Interviewer: The binder covers a stretch of strands and a nearby loop on a bacterial lipocalin-like domain-containing protein.

The target is: MKKWFLVCLIFVTPLALADGHGDLGLEKRQPDAPMNVTSVVLGEDVTSVSAEGDMEGYGKVYVTYHLSYNAARTGGTVDGQGRGFTPDGYASGRFQGFWELVDGVVVMRNVVNITDNTMNLDVIKFNPLTRELVVQAYILK

The starting nanobody is: QVQLQESGGGLVQAGGSLRLSCAASGSNISRNIMGWYRQAPGKQREFVAISVLKVTAYAGSVKGRFTISRDNAKNTVYLQMNSLEPEDTAVYYCNVFSPARDYWGQGTQVTVSA

What is that surface like?

Designer: Numbering each chain sequentially, the target offers hydrophobic Leu24 and Leu26 on the loop, and Phe98, Val111 and Leu140 on the strands, beside polar Gln96 and Arg109. All structures and outcomes here are computed, not measured. Each mutant is compared with the baseline, the best design so far.

Interviewer: In the binder's CDR2, Val52 rests on target Val111, and Leu53 on target Gln96 and Phe98. With Val52→Trp and Leu53→Lys, would you expect stronger or weaker binding?

Designer: Weaker, in the prediction, and no reliable pose emerges. Tryptophan may be too bulky, or lysine's charge may suit Phe98 poorly; the pair cannot separate these.

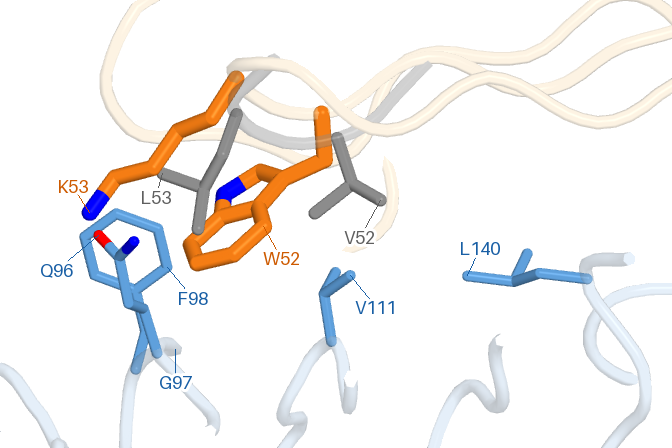
Val52→Trp and Leu53→Lys, laid onto the earlier pose near target Gln96, Phe98 and Val111, with old side chains gray, new ones orange and target residues blue. The close-ups each come from a single predicted structure, whose polar contacts are dashed; the text goes by what most predictions agree on, which may be fewer bonds.

Interviewer: CDR3's Phe97 lies against target Leu24 and Arg109. What does Phe97→Leu do to binding?

Designer: Predicted binding strengthens, and this becomes the baseline. Leucine keeps both contacts and adds target Leu121. Binder Val55, Pro99 and Trp104 gain contacts too, although framework Tyr37 loses its hydrogen bond to the target's Leu24 backbone. A smaller hydrophobic side chain probably lets the surfaces settle together.

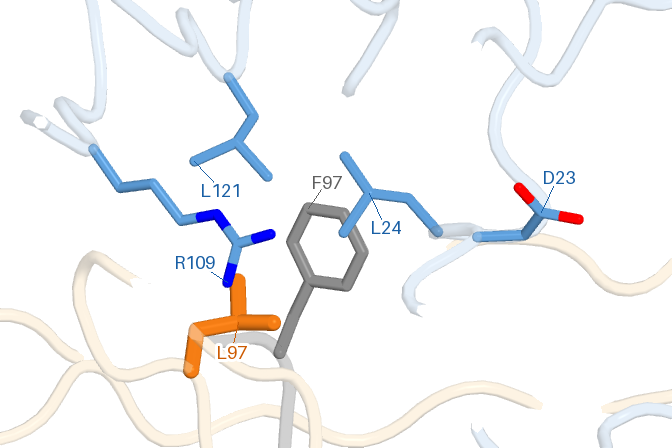
Phe97→Leu beside target Leu24, Arg109 and Leu121.

Interviewer: Ile50, in CDR2, touches target Val111 and Leu140. Does Ile50→Tyr gain affinity?

Designer: No, predicted affinity falls sharply, with no dependable pose. A compact aliphatic side chain suits those hydrophobic neighbors, and tyrosine's ring probably lacks room.

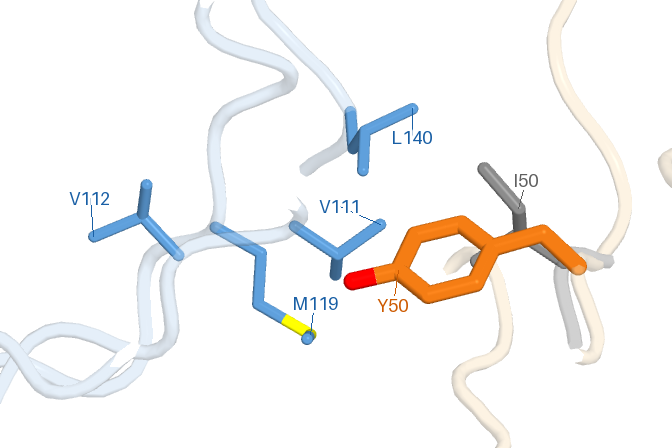
Ile50→Tyr, laid onto the earlier pose near target Val111 and Leu140.

Interviewer: CDR3's Pro99 sits against target Phe98, Trp99, Glu100 and Val107. Which way does binding move with Pro99→Gln?

Designer: Far downward in the model, which cannot place the binder with confidence. Proline likely both stiffens the loop and supplies a compact nonpolar surface, and glutamine does neither.

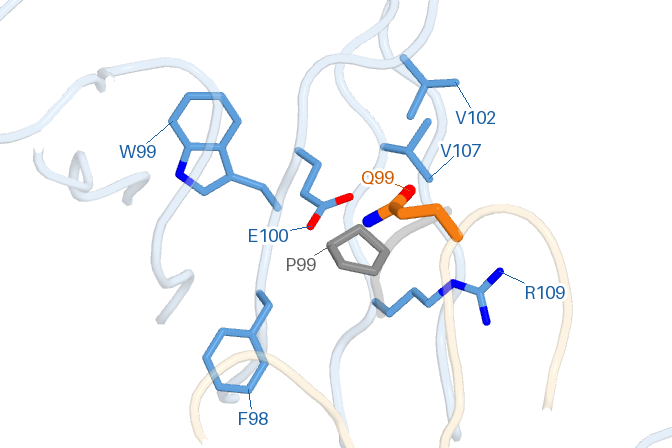
Pro99→Gln near target Phe98, Trp99, Glu100 and Val107.

Interviewer: CDR1's Asn32 grazes target Phe98, while binder Leu97 meets target Leu24, Arg109 and Leu121. Would Asn32→Ile with Leu97→Trp make a stronger or weaker binder?

Designer: A weaker one, as computed. Isoleucine still only brushes Phe98. Tryptophan keeps leucine's contacts and adds target Val123, and binder Ala100 gains a backbone hydrogen bond to target Glu100. Those gains don't explain the decline. A large ring may fit less well, as phenylalanine suggests, but isoleucine could also be responsible.

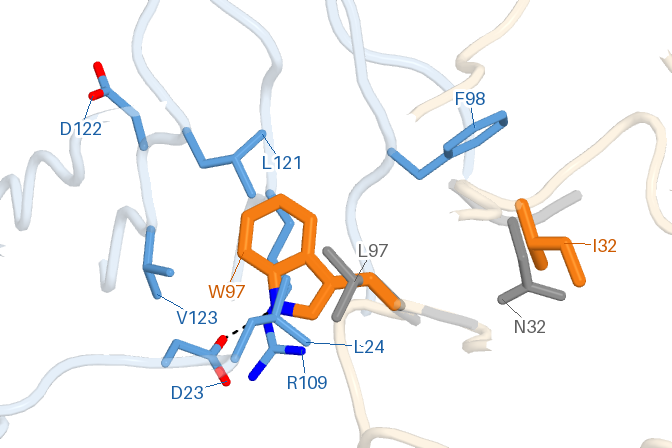
Leu97→Trp and Asn32→Ile with target Leu24, Phe98, Arg109, Leu121 and Val123.

Interviewer: CDR2's Val55 contacts target Gln96, and binder Pro99 still covers target Phe98, Trp99, Glu100 and Val107. What follows from Val55→His with Pro99→Asp?

Designer: Predicted binding becomes much weaker, without a credible pose. Losing proline could suffice, as it does with glutamine, and aspartate may also repel target Glu100. That leaves histidine's effect unknown.

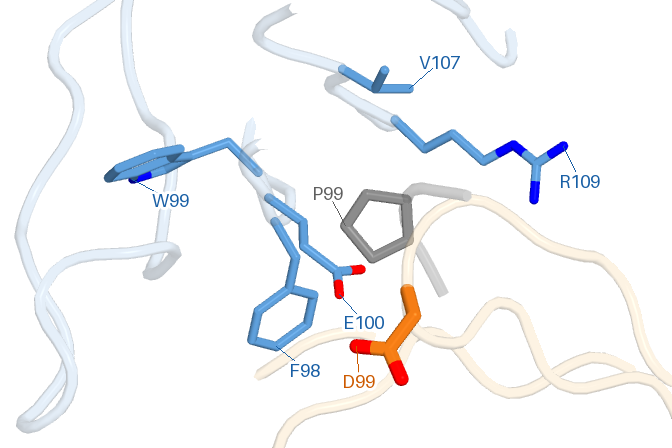
Pro99→Asp, laid onto the earlier pose near target Phe98, Glu100 and Val107.

Interviewer: Binder Val52 now touches target Phe98 and Val111, and CDR2's Lys54 just reaches target Gln96. Do Val52→Ala and Lys54→Glu raise affinity?

Designer: Yes, predicted affinity improves greatly, and both join Leu97 in the baseline. Alanine retains only Val111, Glu54 makes a backbone hydrogen bond to Gln96, and binder Asp102 bonds to the target's Gly22 backbone. Less bulk may let CDR2 approach the strand more closely, though the charge reversal could matter as well.

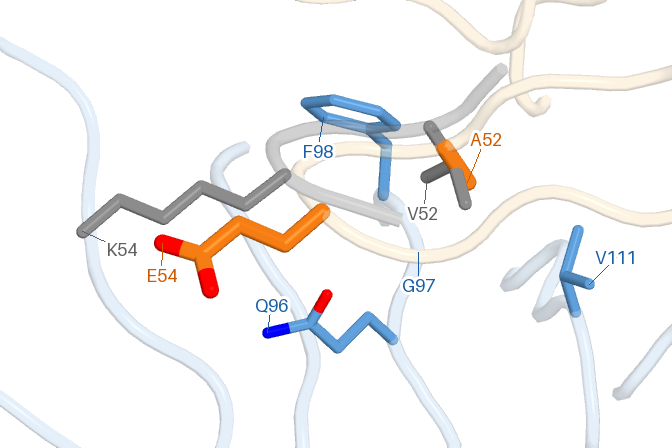
Val52→Ala and Lys54→Glu beside target Gln96, Phe98 and Val111.

Interviewer: Binder Leu53 lies on target Thr77, Gln96 and Phe98, and binder Leu97 on target Leu24, Arg109 and Leu121. Where do Leu53→Asp and Leu97→Arg take binding?

Designer: Steeply down in the prediction, and the pose is uncertain. Both put charges against partly hydrophobic patches, which probably costs hydration, and arginine would face the target's own Arg109. Either could be at fault.

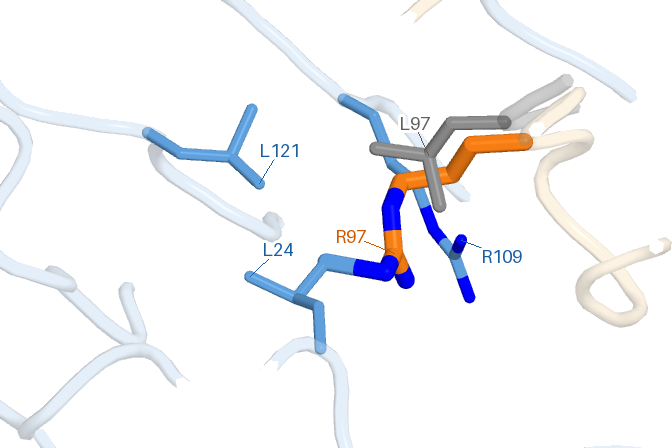
Leu97→Arg near target Leu24, Arg109 and Leu121.

Interviewer: Binder Ala52 touches target Val111. Would you call Ala52→Asn stronger or weaker?

Designer: Much weaker, as modelled. Asparagine keeps Val111 and hydrogen-bonds to the target's Gln96 backbone, but binder Glu54 loses its bond to Gln96. Binder Ile50 also leaves target Val111, and Leu53 leaves target Thr77. The larger, polar side chain seems to gain one bond by displacing its neighbors.

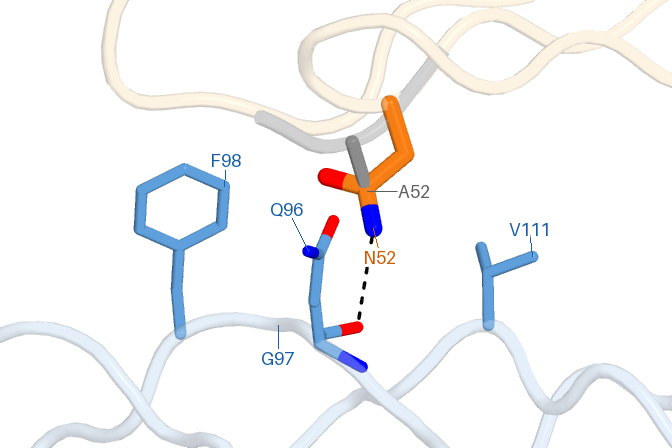
Ala52→Asn beside target Gln96 and Val111.

Interviewer: CDR1's Ile33 meets target Phe98 and Arg109, and binder Val55 now meets target Gln96 and Val111. How do Ile33→Tyr and Val55→Tyr affect binding?

Designer: It is predicted to weaken greatly, and no trustworthy pose remains. One or both rigid rings may crowd the strands.

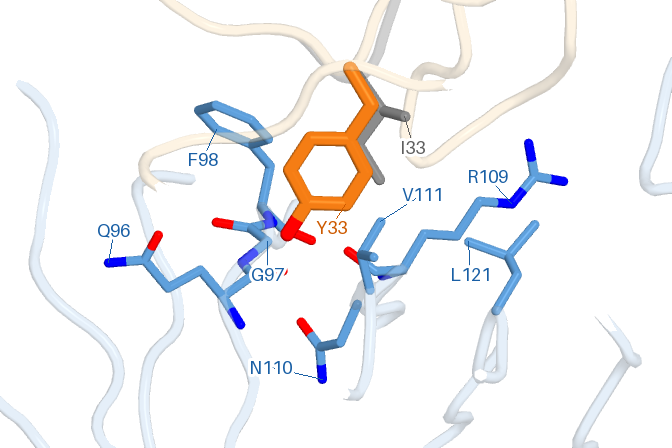
Ile33→Tyr, laid onto the earlier pose near target Phe98, Arg109 and Val111.

Interviewer: CDR1's Arg31 only skims target Phe98. Is Arg31→Leu a gain in affinity?

Designer: No, predicted affinity is about the same, so the baseline stands. Leucine is just as peripheral, which probably explains the tolerance. Binder Asp102 loses its bond to target Gly22 at little apparent cost.

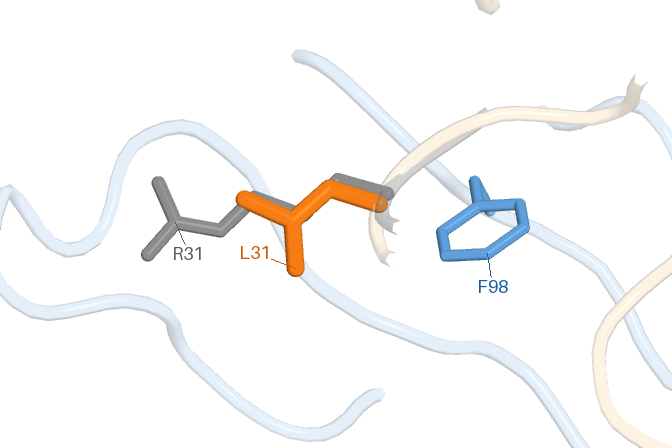
Arg31→Leu near target Phe98.

Interviewer: Binder Asn32 hardly reaches target Phe98, while binder Val55 rests on target Gln96 and Val111. Which direction does binding go with Asn32→Leu and Val55→Gly?

Designer: Downward, by the computation, and the pose shifts. Leucine remains marginal, and glycine only grazes target Met119. Binder Glu54 gains a salt bridge to target Arg94 and a backbone hydrogen bond to Asn113, and binder Ala57 reaches target Lys141. However, binder Ile33, Ile50 and Leu53 lose target Arg109, Val111 and Thr77, respectively. Valine may help hold CDR2 in place, though its removal isn't isolated.

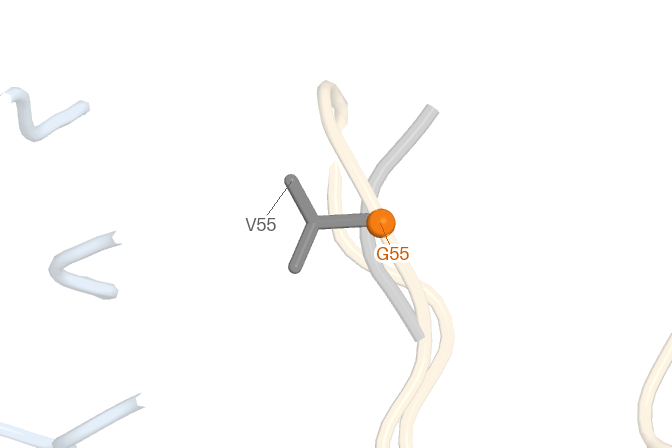
Val55→Gly, with the old binder laid onto the new pose and no target residue close enough to draw.

Interviewer: Binder Arg31 skims target Phe98, and binder Leu53 covers target Thr77, Gln96 and Phe98. Stronger or weaker with Arg31→Thr and Leu53→Gly?

Designer: Far weaker, the model says. Threonine settles against Phe98, but glycine loses Thr77 and scarcely touches the other two. Lost packing is a plausible cause in this baseline, although threonine may contribute.

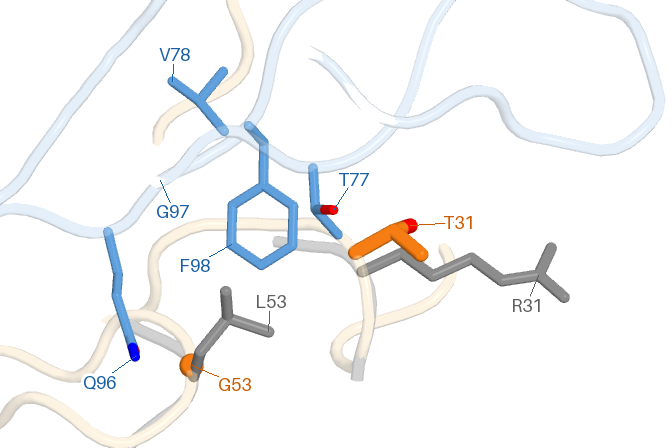
Leu53→Gly and Arg31→Thr near target Thr77, Gln96 and Phe98.

Interviewer: Binder Val55 touches target Gln96 and Val111, and CDR3's Ser98 makes a backbone hydrogen bond to target Arg109. What comes of Val55→Met with Ser98→Tyr?

Designer: Binding is predicted to strengthen, and both enter the baseline. Methionine spreads over target Arg94, Phe95, Gln96, Val111 and Asn113, with a backbone hydrogen bond to Gln96. Tyrosine keeps serine's bond. Binder Leu97 loses target Arg109 and Leu121, and binder Asp102 loses target Gly22. Methionine's flexible reach looks the likelier benefit, but the pair doesn't establish that.

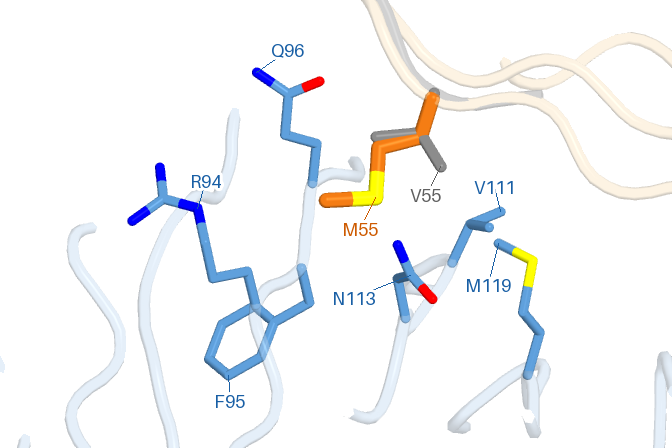
Val55→Met among target Arg94, Phe95, Gln96, Val111 and Asn113.

Interviewer: Binder Leu53 still covers target Thr77, Gln96 and Phe98, and CDR3's Asp102 forms a salt bridge with target Arg109. Do Leu53→Gly and Asp102→Glu improve affinity?

Designer: No, computed affinity hardly changes, and the baseline stays. Glycine only brushes Gln96. Glutamate keeps the salt bridge but nears the like-charged target Asp23. Binder Leu97 regains Arg109, and Pro99 reaches target Met108. These gains, or Met55's packing, may offset the missing leucine, so its importance seems to depend on context.

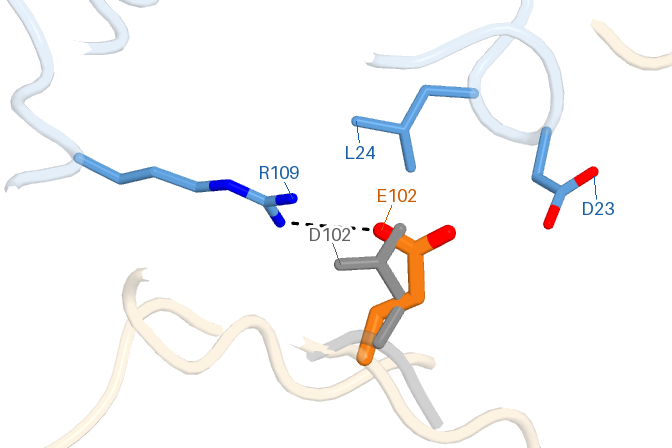
Asp102→Glu near target Asp23 and Arg109.

Interviewer: Which design is best overall?

Designer: The one carrying Val52→Ala, Lys54→Glu, Val55→Met, Phe97→Leu and Ser98→Tyr. It is predicted to bind far better than the start, with a confidently modelled interface.

Its sequence is: QVQLQESGGGLVQAGGSLRLSCAASGSNISRNIMGWYRQAPGKQREFVAISALEMTAYAGSVKGRFTISRDNAKNTVYLQMNSLEPEDTAVYYCNVLYPARDYWGQGTQVTVSA

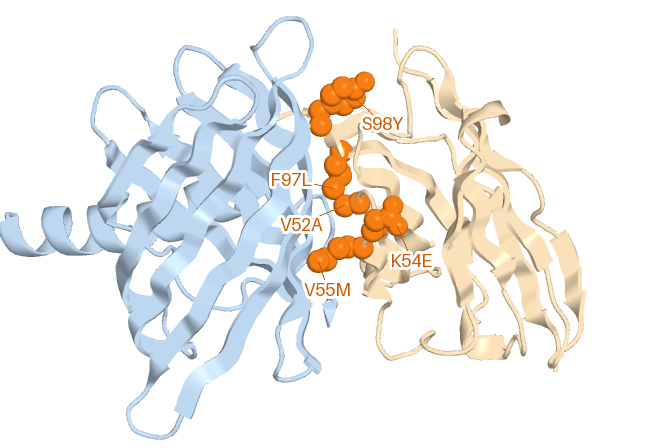
The final complex, with the target pale blue, the binder pale orange and side chains that differ from the start as orange spheres.

Interviewer: What does this target want from a binder?

Designer: The predictions favor a close, largely nonpolar fit. In CDR2, that means compact Ile50 against target Val111 and Leu140, small Ala52, and flexible Met55 along the strands, with Glu54 and Met55 making backbone hydrogen bonds to target Gln96. Binder Ile33 and Leu53 cover target Phe98, though Leu53 can be spared in one combination.

In CDR3, they favor a medium-sized aliphatic residue at 97 against target Leu24, proline at 99, and an acid at 102 facing target Arg109, which also takes backbone hydrogen bonds from positions 98 and 99. Framework Tyr37, Phe47 and Trp104 cover the target's loop leucines.

They disfavor tyrosine at binder position 50, asparagine at 52 and polar replacements for Pro99. Less certainly, since the evidence comes from paired mutations, they argue against large rings at 33, 52, 55 and 97, and charges at 53 and 97. An added hydrogen bond or salt bridge is not expected to help when the surrounding packing is lost.